# Fitting a nanobody to an SRPBCC family protein

Where charged and oily side chains share a surface, a binder faces a trade-off: covering the oily groups is favorable, but stripping water from the charged ones is costly. The target here, an SRPBCC family protein from Nocardiopsis, poses this problem to a 125-residue nanobody. Every structure and binding outcome below comes from computation rather than measurement.

Target sequence: MIHVRTIAIDAPPAEVWRILSEVGLWPEWLPTAEWIQVEGGPLHEGQRVRLKQPDRAPVGYRVAEVRPGEAFTWGRSGPLYREQAGHRVEPDGAGGSLATLAFRLSGPLGDLAGRIGAEKVRGMVEQEAAALKERAEAGRARRPARDR

Starting nanobody: QVQLVETGGGLVQAGGSLRLSCAASGRTSSIVAMAWFRQAPGTEREFVALIWRSGKTQYADSVKGRFVISRDNDKNMAYLQMNSLKSEDTAIYYCGAITRSSGFVGPHPEAIAYWGQGTQVTVSS

Residues are numbered sequentially along each chain, not by an antibody scheme. They belong to the nanobody unless identified as the target's. Each variant is made from the current lead, the best design so far, and compared with it.

## Variant 1

Q: The starting design has no reliable placement on the target, so its contacts are unknown. Would you expect valine in place of Trp52, in the CDR2 loop, to destabilise the complex?

A: Yes, the complex is predicted to be less stable. Placement remains uncertain, so contacts cannot explain the cost of losing the large ring.

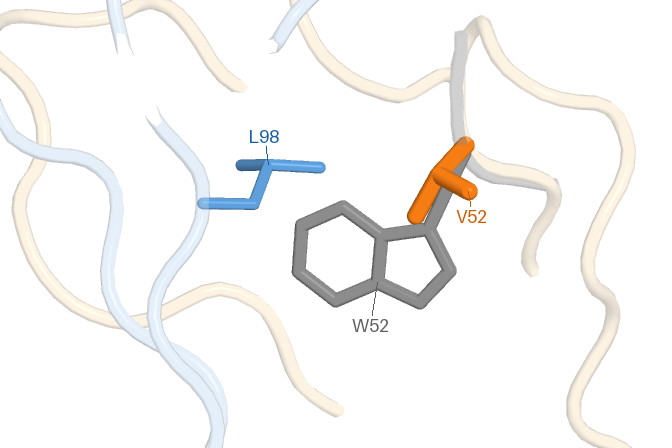
Valine (orange) in place of Trp52 (gray), with target Leu98 (blue) and the old binder overlaid on the new pose. Throughout, dashed lines are the polar contacts of just the one model drawn; the text goes by what most predictions agree on, which may be fewer bonds.

## Variant 2

Q: Phe104, in the CDR3 loop, also has no known partners. Does the variant with serine in place of Phe104 hold the target more tightly?

A: Seemingly not; its predicted grip loosens. Serine offers much less nonpolar surface, but no dependable structure shows whether that is the cause.

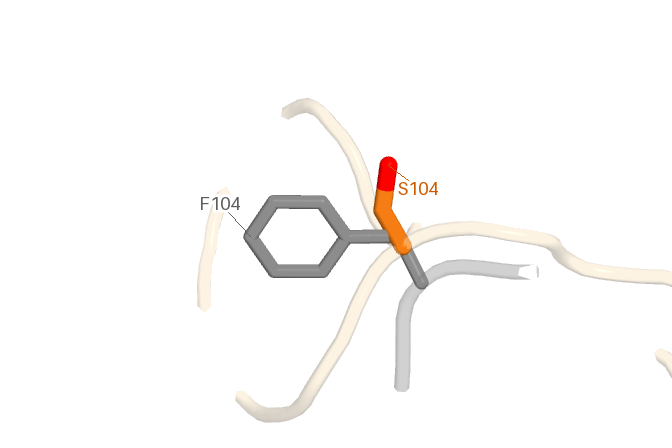
Serine in place of Phe104, with the old binder overlaid on the new pose and no target residue close enough to draw.

## Variant 3

Q: How does predicted affinity change with glutamate in place of Gly103, a CDR3 residue whose contacts are unresolved?

A: Predicted affinity rises, and this variant becomes the current lead. The nanobody now has a credible placement, with Glu103 forming a backbone-to-backbone hydrogen bond to Val38 in a target strand. That bond does not use the side chain, so replacing flexible glycine may help by steadying the loop.

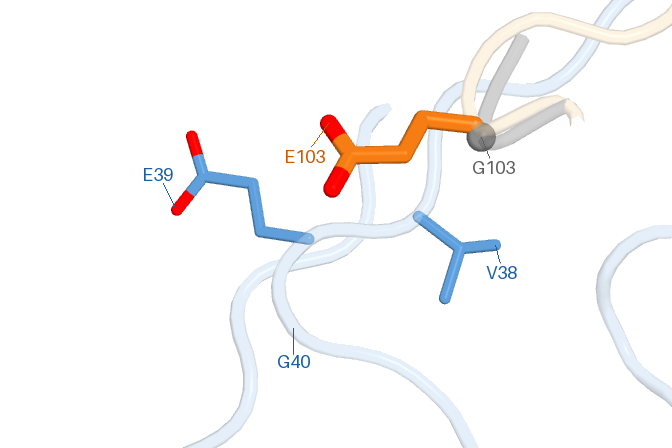
Glutamate in place of Gly103, beside target Val38, Glu39 and Gly40.

## Variant 4

Q: Val105 in CDR3 rests against target Gly24 and shares a backbone hydrogen bond with target Ile36. Could you check whether phenylalanine in place of Val105 gives the target a stronger partner?

A: No, a much weaker one is predicted, and the binding arrangement becomes uncertain. The loop, as it stands in this lead, may not accommodate the larger side chain.

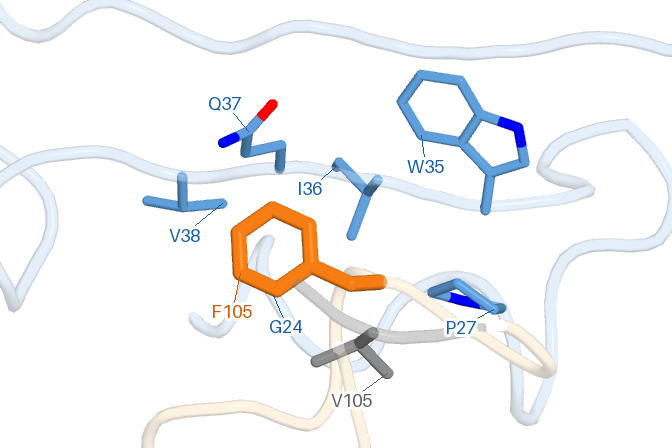
Phenylalanine in place of Val105, overlaid on the earlier pose near target Gly24, Pro27 and Ile36.

## Variant 5

Q: Trp52 lies against Pro27 and Glu28 in a target helix, while Lys56 touches that glutamate and hydrogen-bonds to its backbone. Would you expect lysine in place of Trp52 and arginine in place of Lys56 to destabilise the complex?

A: Yes, predicted stability drops sharply, leaving no trustworthy placement. Extra positive charge near an acidic residue apparently cannot replace the original fit, though neither mutation can be blamed alone.

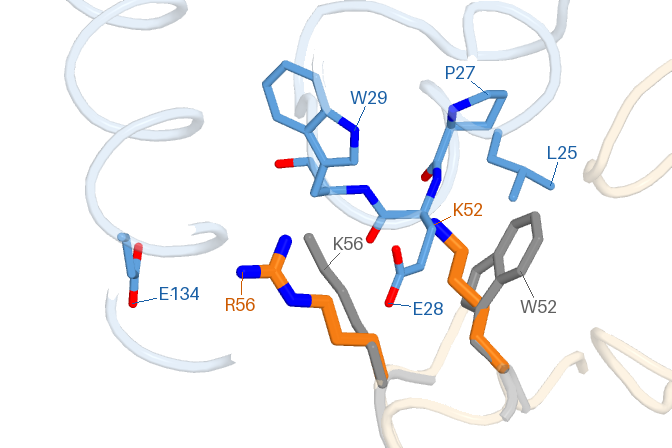
Lysine in place of Trp52 and arginine in place of Lys56, overlaid on the earlier pose near target Pro27, Glu28 and Trp29.

## Variant 6

Q: With histidine in place of Trp52, which covers target Pro27 and Glu28, does the nanobody hold on more tightly?

A: Seemingly not; its modelled grip loosens, and its contacts cannot be assigned. Histidine is aromatic, but its smaller, more polar ring probably covers the target's proline less well.

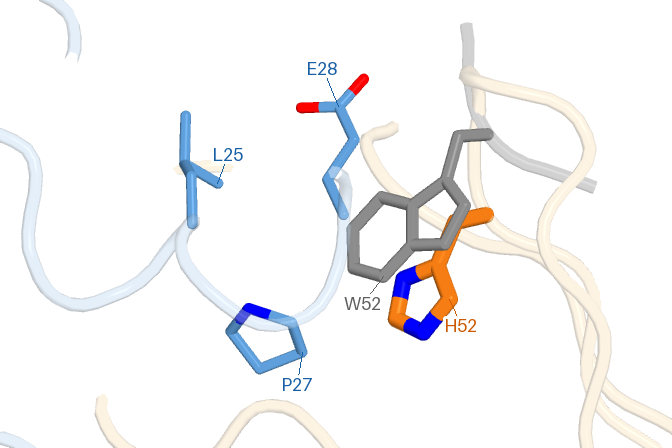
Histidine in place of Trp52, beside target Leu25, Pro27 and Glu28.

## Variant 7

Q: What happens to predicted affinity with asparagine in place of Trp52, at the same contact with target Pro27 and Glu28?

A: Predicted affinity falls steeply, and no reliable complex emerges. A short polar amide presumably cannot supply the broad face that tryptophan presents to the helix.

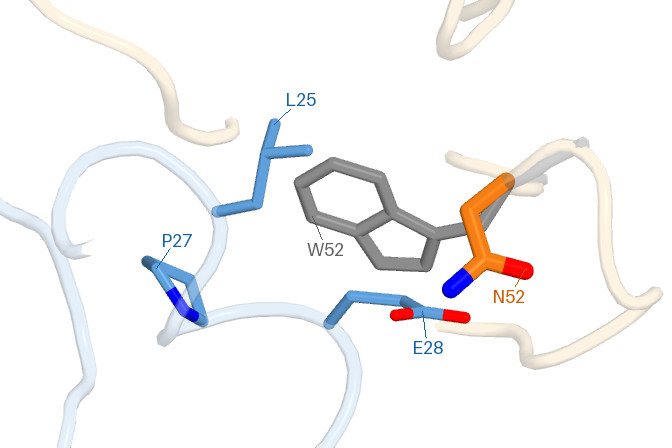
Asparagine in place of Trp52, overlaid on the earlier pose near target Leu25, Pro27 and Glu28.

## Variant 8

Q: In the current lead, Phe104 nestles against Trp35 and Gln37 on the target strand. Could you check whether tryptophan in place of Phe104 makes a stronger partner?

A: No, the prediction is a far weaker one, with no settled position on the target. The double ring may be too bulky for the space beside the strand.

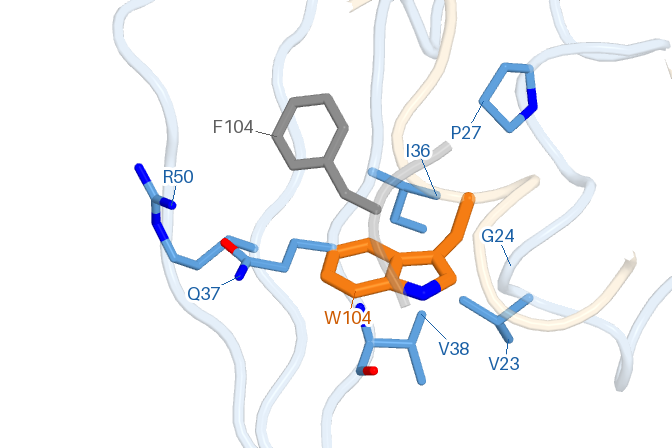
Tryptophan in place of Phe104, overlaid on the earlier pose near target Ile36, Gln37, Val38 and Arg50.

## Variant 9

Q: Would you expect serine in place of Phe104 to destabilise the complex now that the lead carries Glu103 and the ring contacts target Trp35 and Gln37?

A: Yes, the modelled complex is greatly destabilised and its geometry becomes doubtful. Serine loses in both backgrounds, probably because it is too small and polar to cover the target's tryptophan.

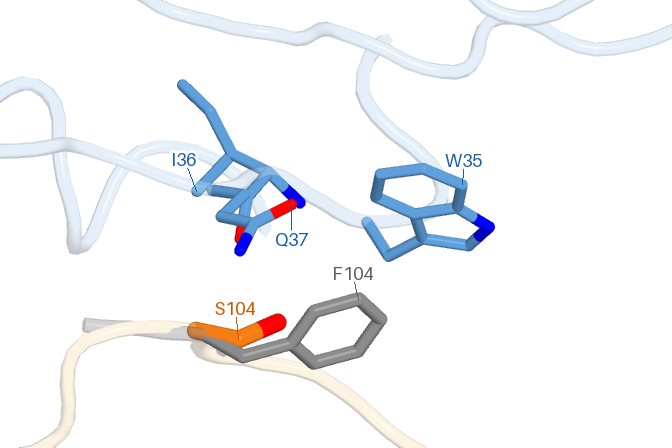
Serine in place of Phe104, overlaid on the earlier pose near target Trp35, Ile36 and Gln37.

## Variant 10

Q: Ser54 and Lys56 in CDR2 both hydrogen-bond to target Glu28. Does the variant with valine in place of Ser54 and leucine in place of Lys56 hold on more tightly?

A: Seemingly not; its predicted grip is far looser and its placement unclear. Neither new side chain can donate a hydrogen bond, which may matter at one position or both; the paired change cannot tell us.

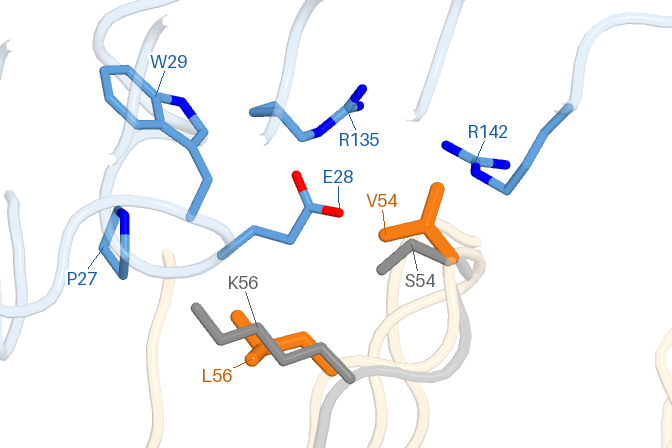
Valine in place of Ser54 and leucine in place of Lys56, overlaid on the earlier pose near target Glu28, Arg135 and Arg142.

## Variant 11

Q: How does predicted affinity respond to tyrosine in place of Phe104, the ring lying against target Trp35 and Gln37?

A: Predicted affinity falls a long way, and the interface is no longer well defined. Tyrosine adds only a hydroxyl, which suggests that this spot lacks either room or a hydrogen-bond partner for it.

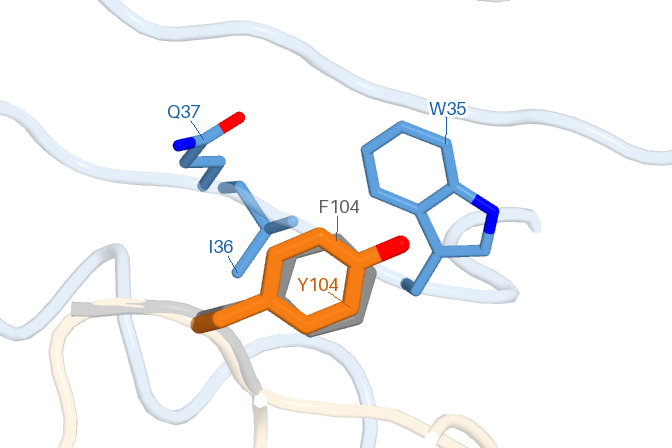
Tyrosine in place of Phe104, beside target Trp35, Ile36 and Gln37.

## Variant 12

Q: Could you check whether tyrosine in place of Trp52, over target Pro27 and Glu28, makes a stronger partner than the current lead?

A: No, a roughly equivalent one is predicted, so the lead keeps Trp52. Tyr52 touches the same target residues, suggesting that a broad aromatic face is what matters. Elsewhere, Ser54 and Gln58 gain hydrogen bonds to the backbones of target Glu28 and Glu34 respectively, while Arg100 loses its salt bridge with target Glu22. These shifts may offset one another.

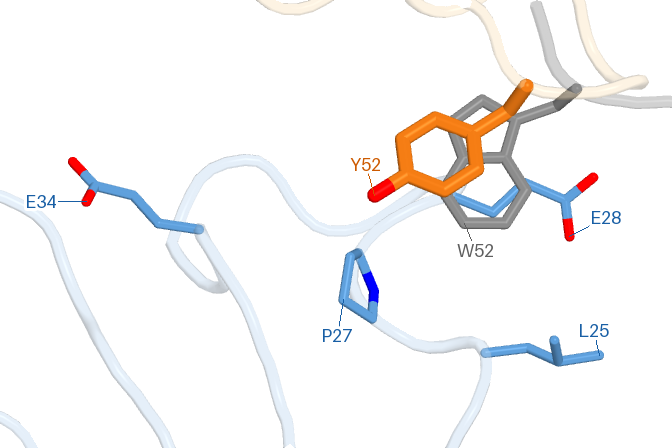
Tyrosine in place of Trp52, with target Leu25, Pro27, Glu28 and Glu34.

## Variant 13

Q: Ser54 hydrogen-bonds to target Glu28. Would you expect aspartate in place of Ser54 to destabilise the complex?

A: Yes, a large loss of stability is predicted, with no dependable binding arrangement. Aspartate would bring a negative charge beside the target's glutamate, making repulsion a likely cause.

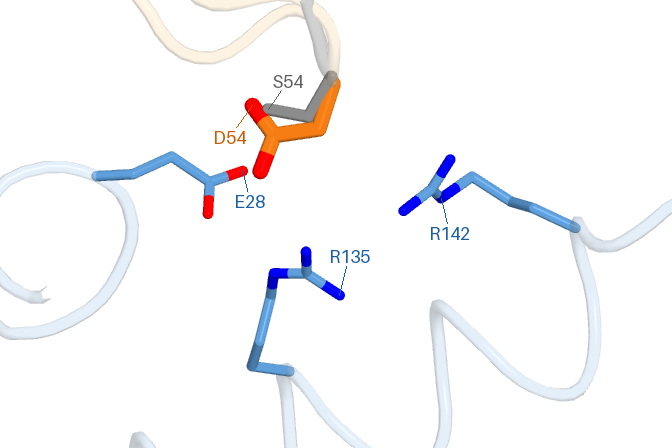
Aspartate in place of Ser54, overlaid on the earlier pose near target Glu28, Arg135 and Arg142.

## Variant 14

Q: Gln58 in CDR2 only grazes target Pro27, while Phe104 meets target Trp35 and Gln37. With tyrosine in place of Gln58 and isoleucine in place of Phe104, does the nanobody hold on more tightly?

A: Seemingly not; its computed grip loosens and its contacts become uncertain. Isoleucine branches close to the backbone and may fit the strand poorly, but the new tyrosine could also be responsible.

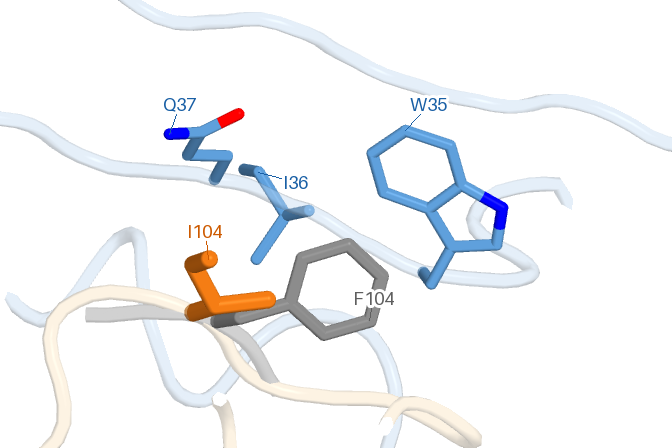
Isoleucine in place of Phe104, beside target Trp35, Ile36 and Gln37.

## Variant 15

Q: What change in predicted affinity follows from methionine in place of Phe104, next to target Trp35 and Gln37?

A: Predicted affinity holds about steady, and Phe104 stays in the lead. Met104 reaches both target residues, so a ring seems unnecessary. Its flexible, nonpolar chain can probably adapt to the space that phenylalanine fills.

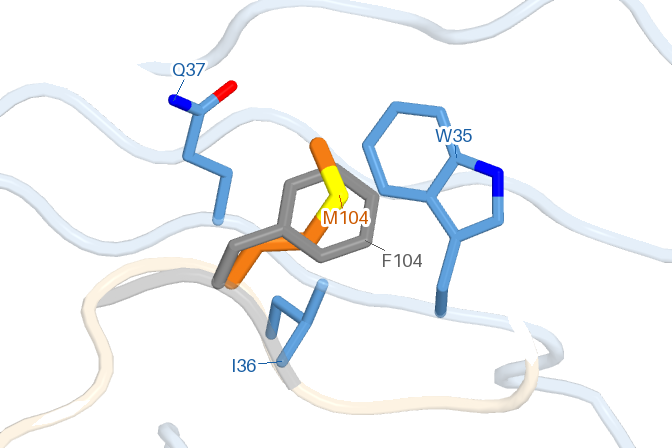
Methionine in place of Phe104, beside target Trp35, Ile36 and Gln37.

## Variant 16

Q: Glu103 and Val105 form backbone hydrogen bonds with target Val38 and Ile36 respectively, and Val105 touches target Gly24. Could you check whether asparagine in place of Glu103, with phenylalanine in place of Val105, makes a stronger partner?

A: Yes, a far stronger one is predicted, and both mutations enter the current lead. The backbone bonds persist, Phe105 lies against target Gly24, Leu25 and Ile36, and Gln58 gains a hydrogen bond to the backbone of target Glu34.

The same phenylalanine fares badly alongside Glu103 in variant 4, so its value depends on position 103. Shorter, neutral asparagine may let the loop settle with the ring on this hydrophobic patch. Its effect without Phe105 is untested.

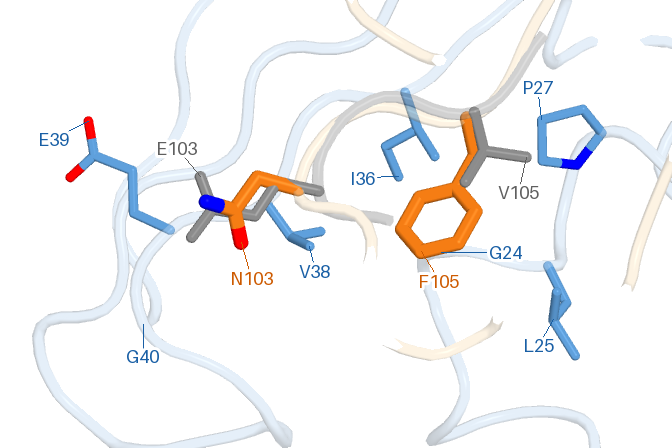
Asparagine in place of Glu103 and phenylalanine in place of Val105, with target Gly24, Leu25, Ile36, Val38 and Glu39.

## Variant 17

Q: Ser54 now touches target Glu28 and hydrogen-bonds to it through both backbone and side chain. Would you expect leucine in place of Ser54 to destabilise the complex?

A: No, the complex is predicted to be more stable, and Leu54 joins the current lead. The hydroxyl's bond disappears, but the backbone bond remains, and leucine rests against target Glu28 and Arg135. Charged side chains have nonpolar stems, and covering these may more than repay the lost bond.

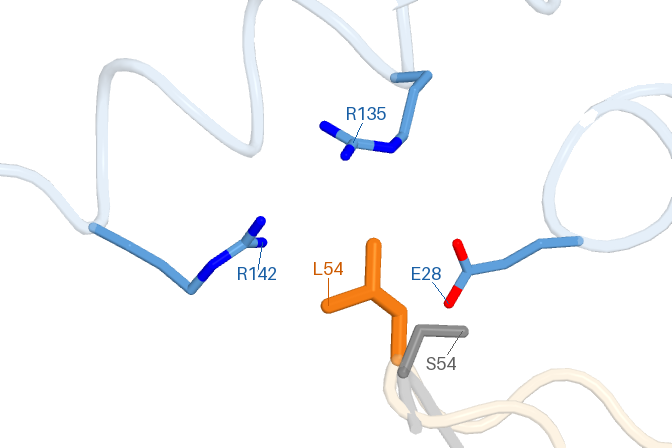
Leucine in place of Ser54, beside target Glu28, Arg135 and Arg142.

## Variant 18

Q: Trp52 still covers target Pro27 and Glu28, and Gln58 bonds to the backbone of target Glu34. Does the variant with asparagine in place of Trp52 and leucine in place of Gln58 hold on more tightly?

A: Seemingly not; its predicted grip loosens greatly, and it cannot be placed reliably. Asn52 alone is damaging in variant 7 and probably contributes here. Leucine cannot make glutamine's side-chain hydrogen bond, but its share of the loss is unknown.

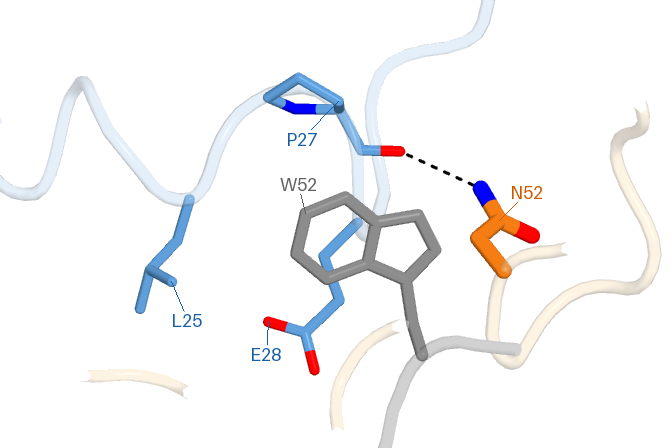
Asparagine in place of Trp52, beside target Leu25, Pro27 and Glu28.

## What this target wants from a binder

The best design is variant 17, with leucine in place of Ser54, asparagine in place of Gly103 and phenylalanine in place of Val105. It is predicted to bind far better than the start, through a confidently modelled interface.

Final nanobody: QVQLVETGGGLVQAGGSLRLSCAASGRTSSIVAMAWFRQAPGTEREFVALIWRLGKTQYADSVKGRFVISRDNDKNMAYLQMNSLKSEDTAIYYCGAITRSSNFFGPHPEAIAYWGQGTQVTVSS

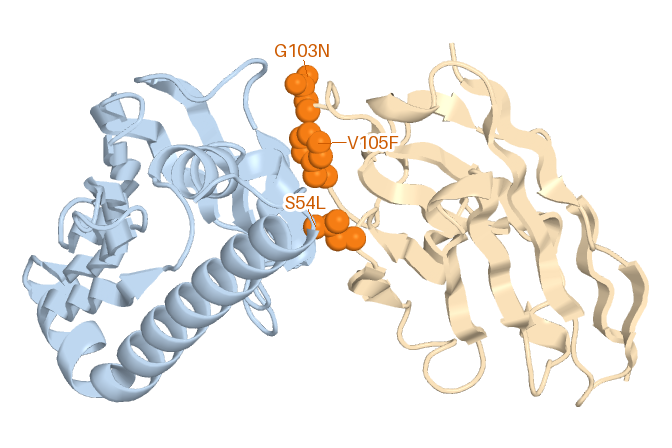
The whole final complex, with the target pale blue, the binder pale orange and the side chains that differ from the start as orange spheres.

In CDR3, the predictions favor backbone hydrogen bonds from positions 103 and 105 to the target strand at Val38 and Ile36. Asn103 paired with Phe105 does best, with the ring covering target Gly24, Leu25 and Ile36. Between them, position 104 suits phenylalanine or methionine against target Trp35 and Gln37.

In CDR2, they favor tryptophan or tyrosine at 52 over target Pro27 and Glu28, and leucine at 54 against target Glu28 and Arg135. Lys56 and Gln58 add hydrogen bonds to the target backbone at Pro27 and Glu34. Elsewhere, Val32 in CDR1 touches target Leu25, and Arg100 in CDR3 forms a salt bridge with target Glu22. No variant isolates these supporting residues.

The predictions argue against valine, histidine or asparagine at 52, aspartate at 54, serine, tyrosine or tryptophan at 104, and Phe105 alongside Glu103.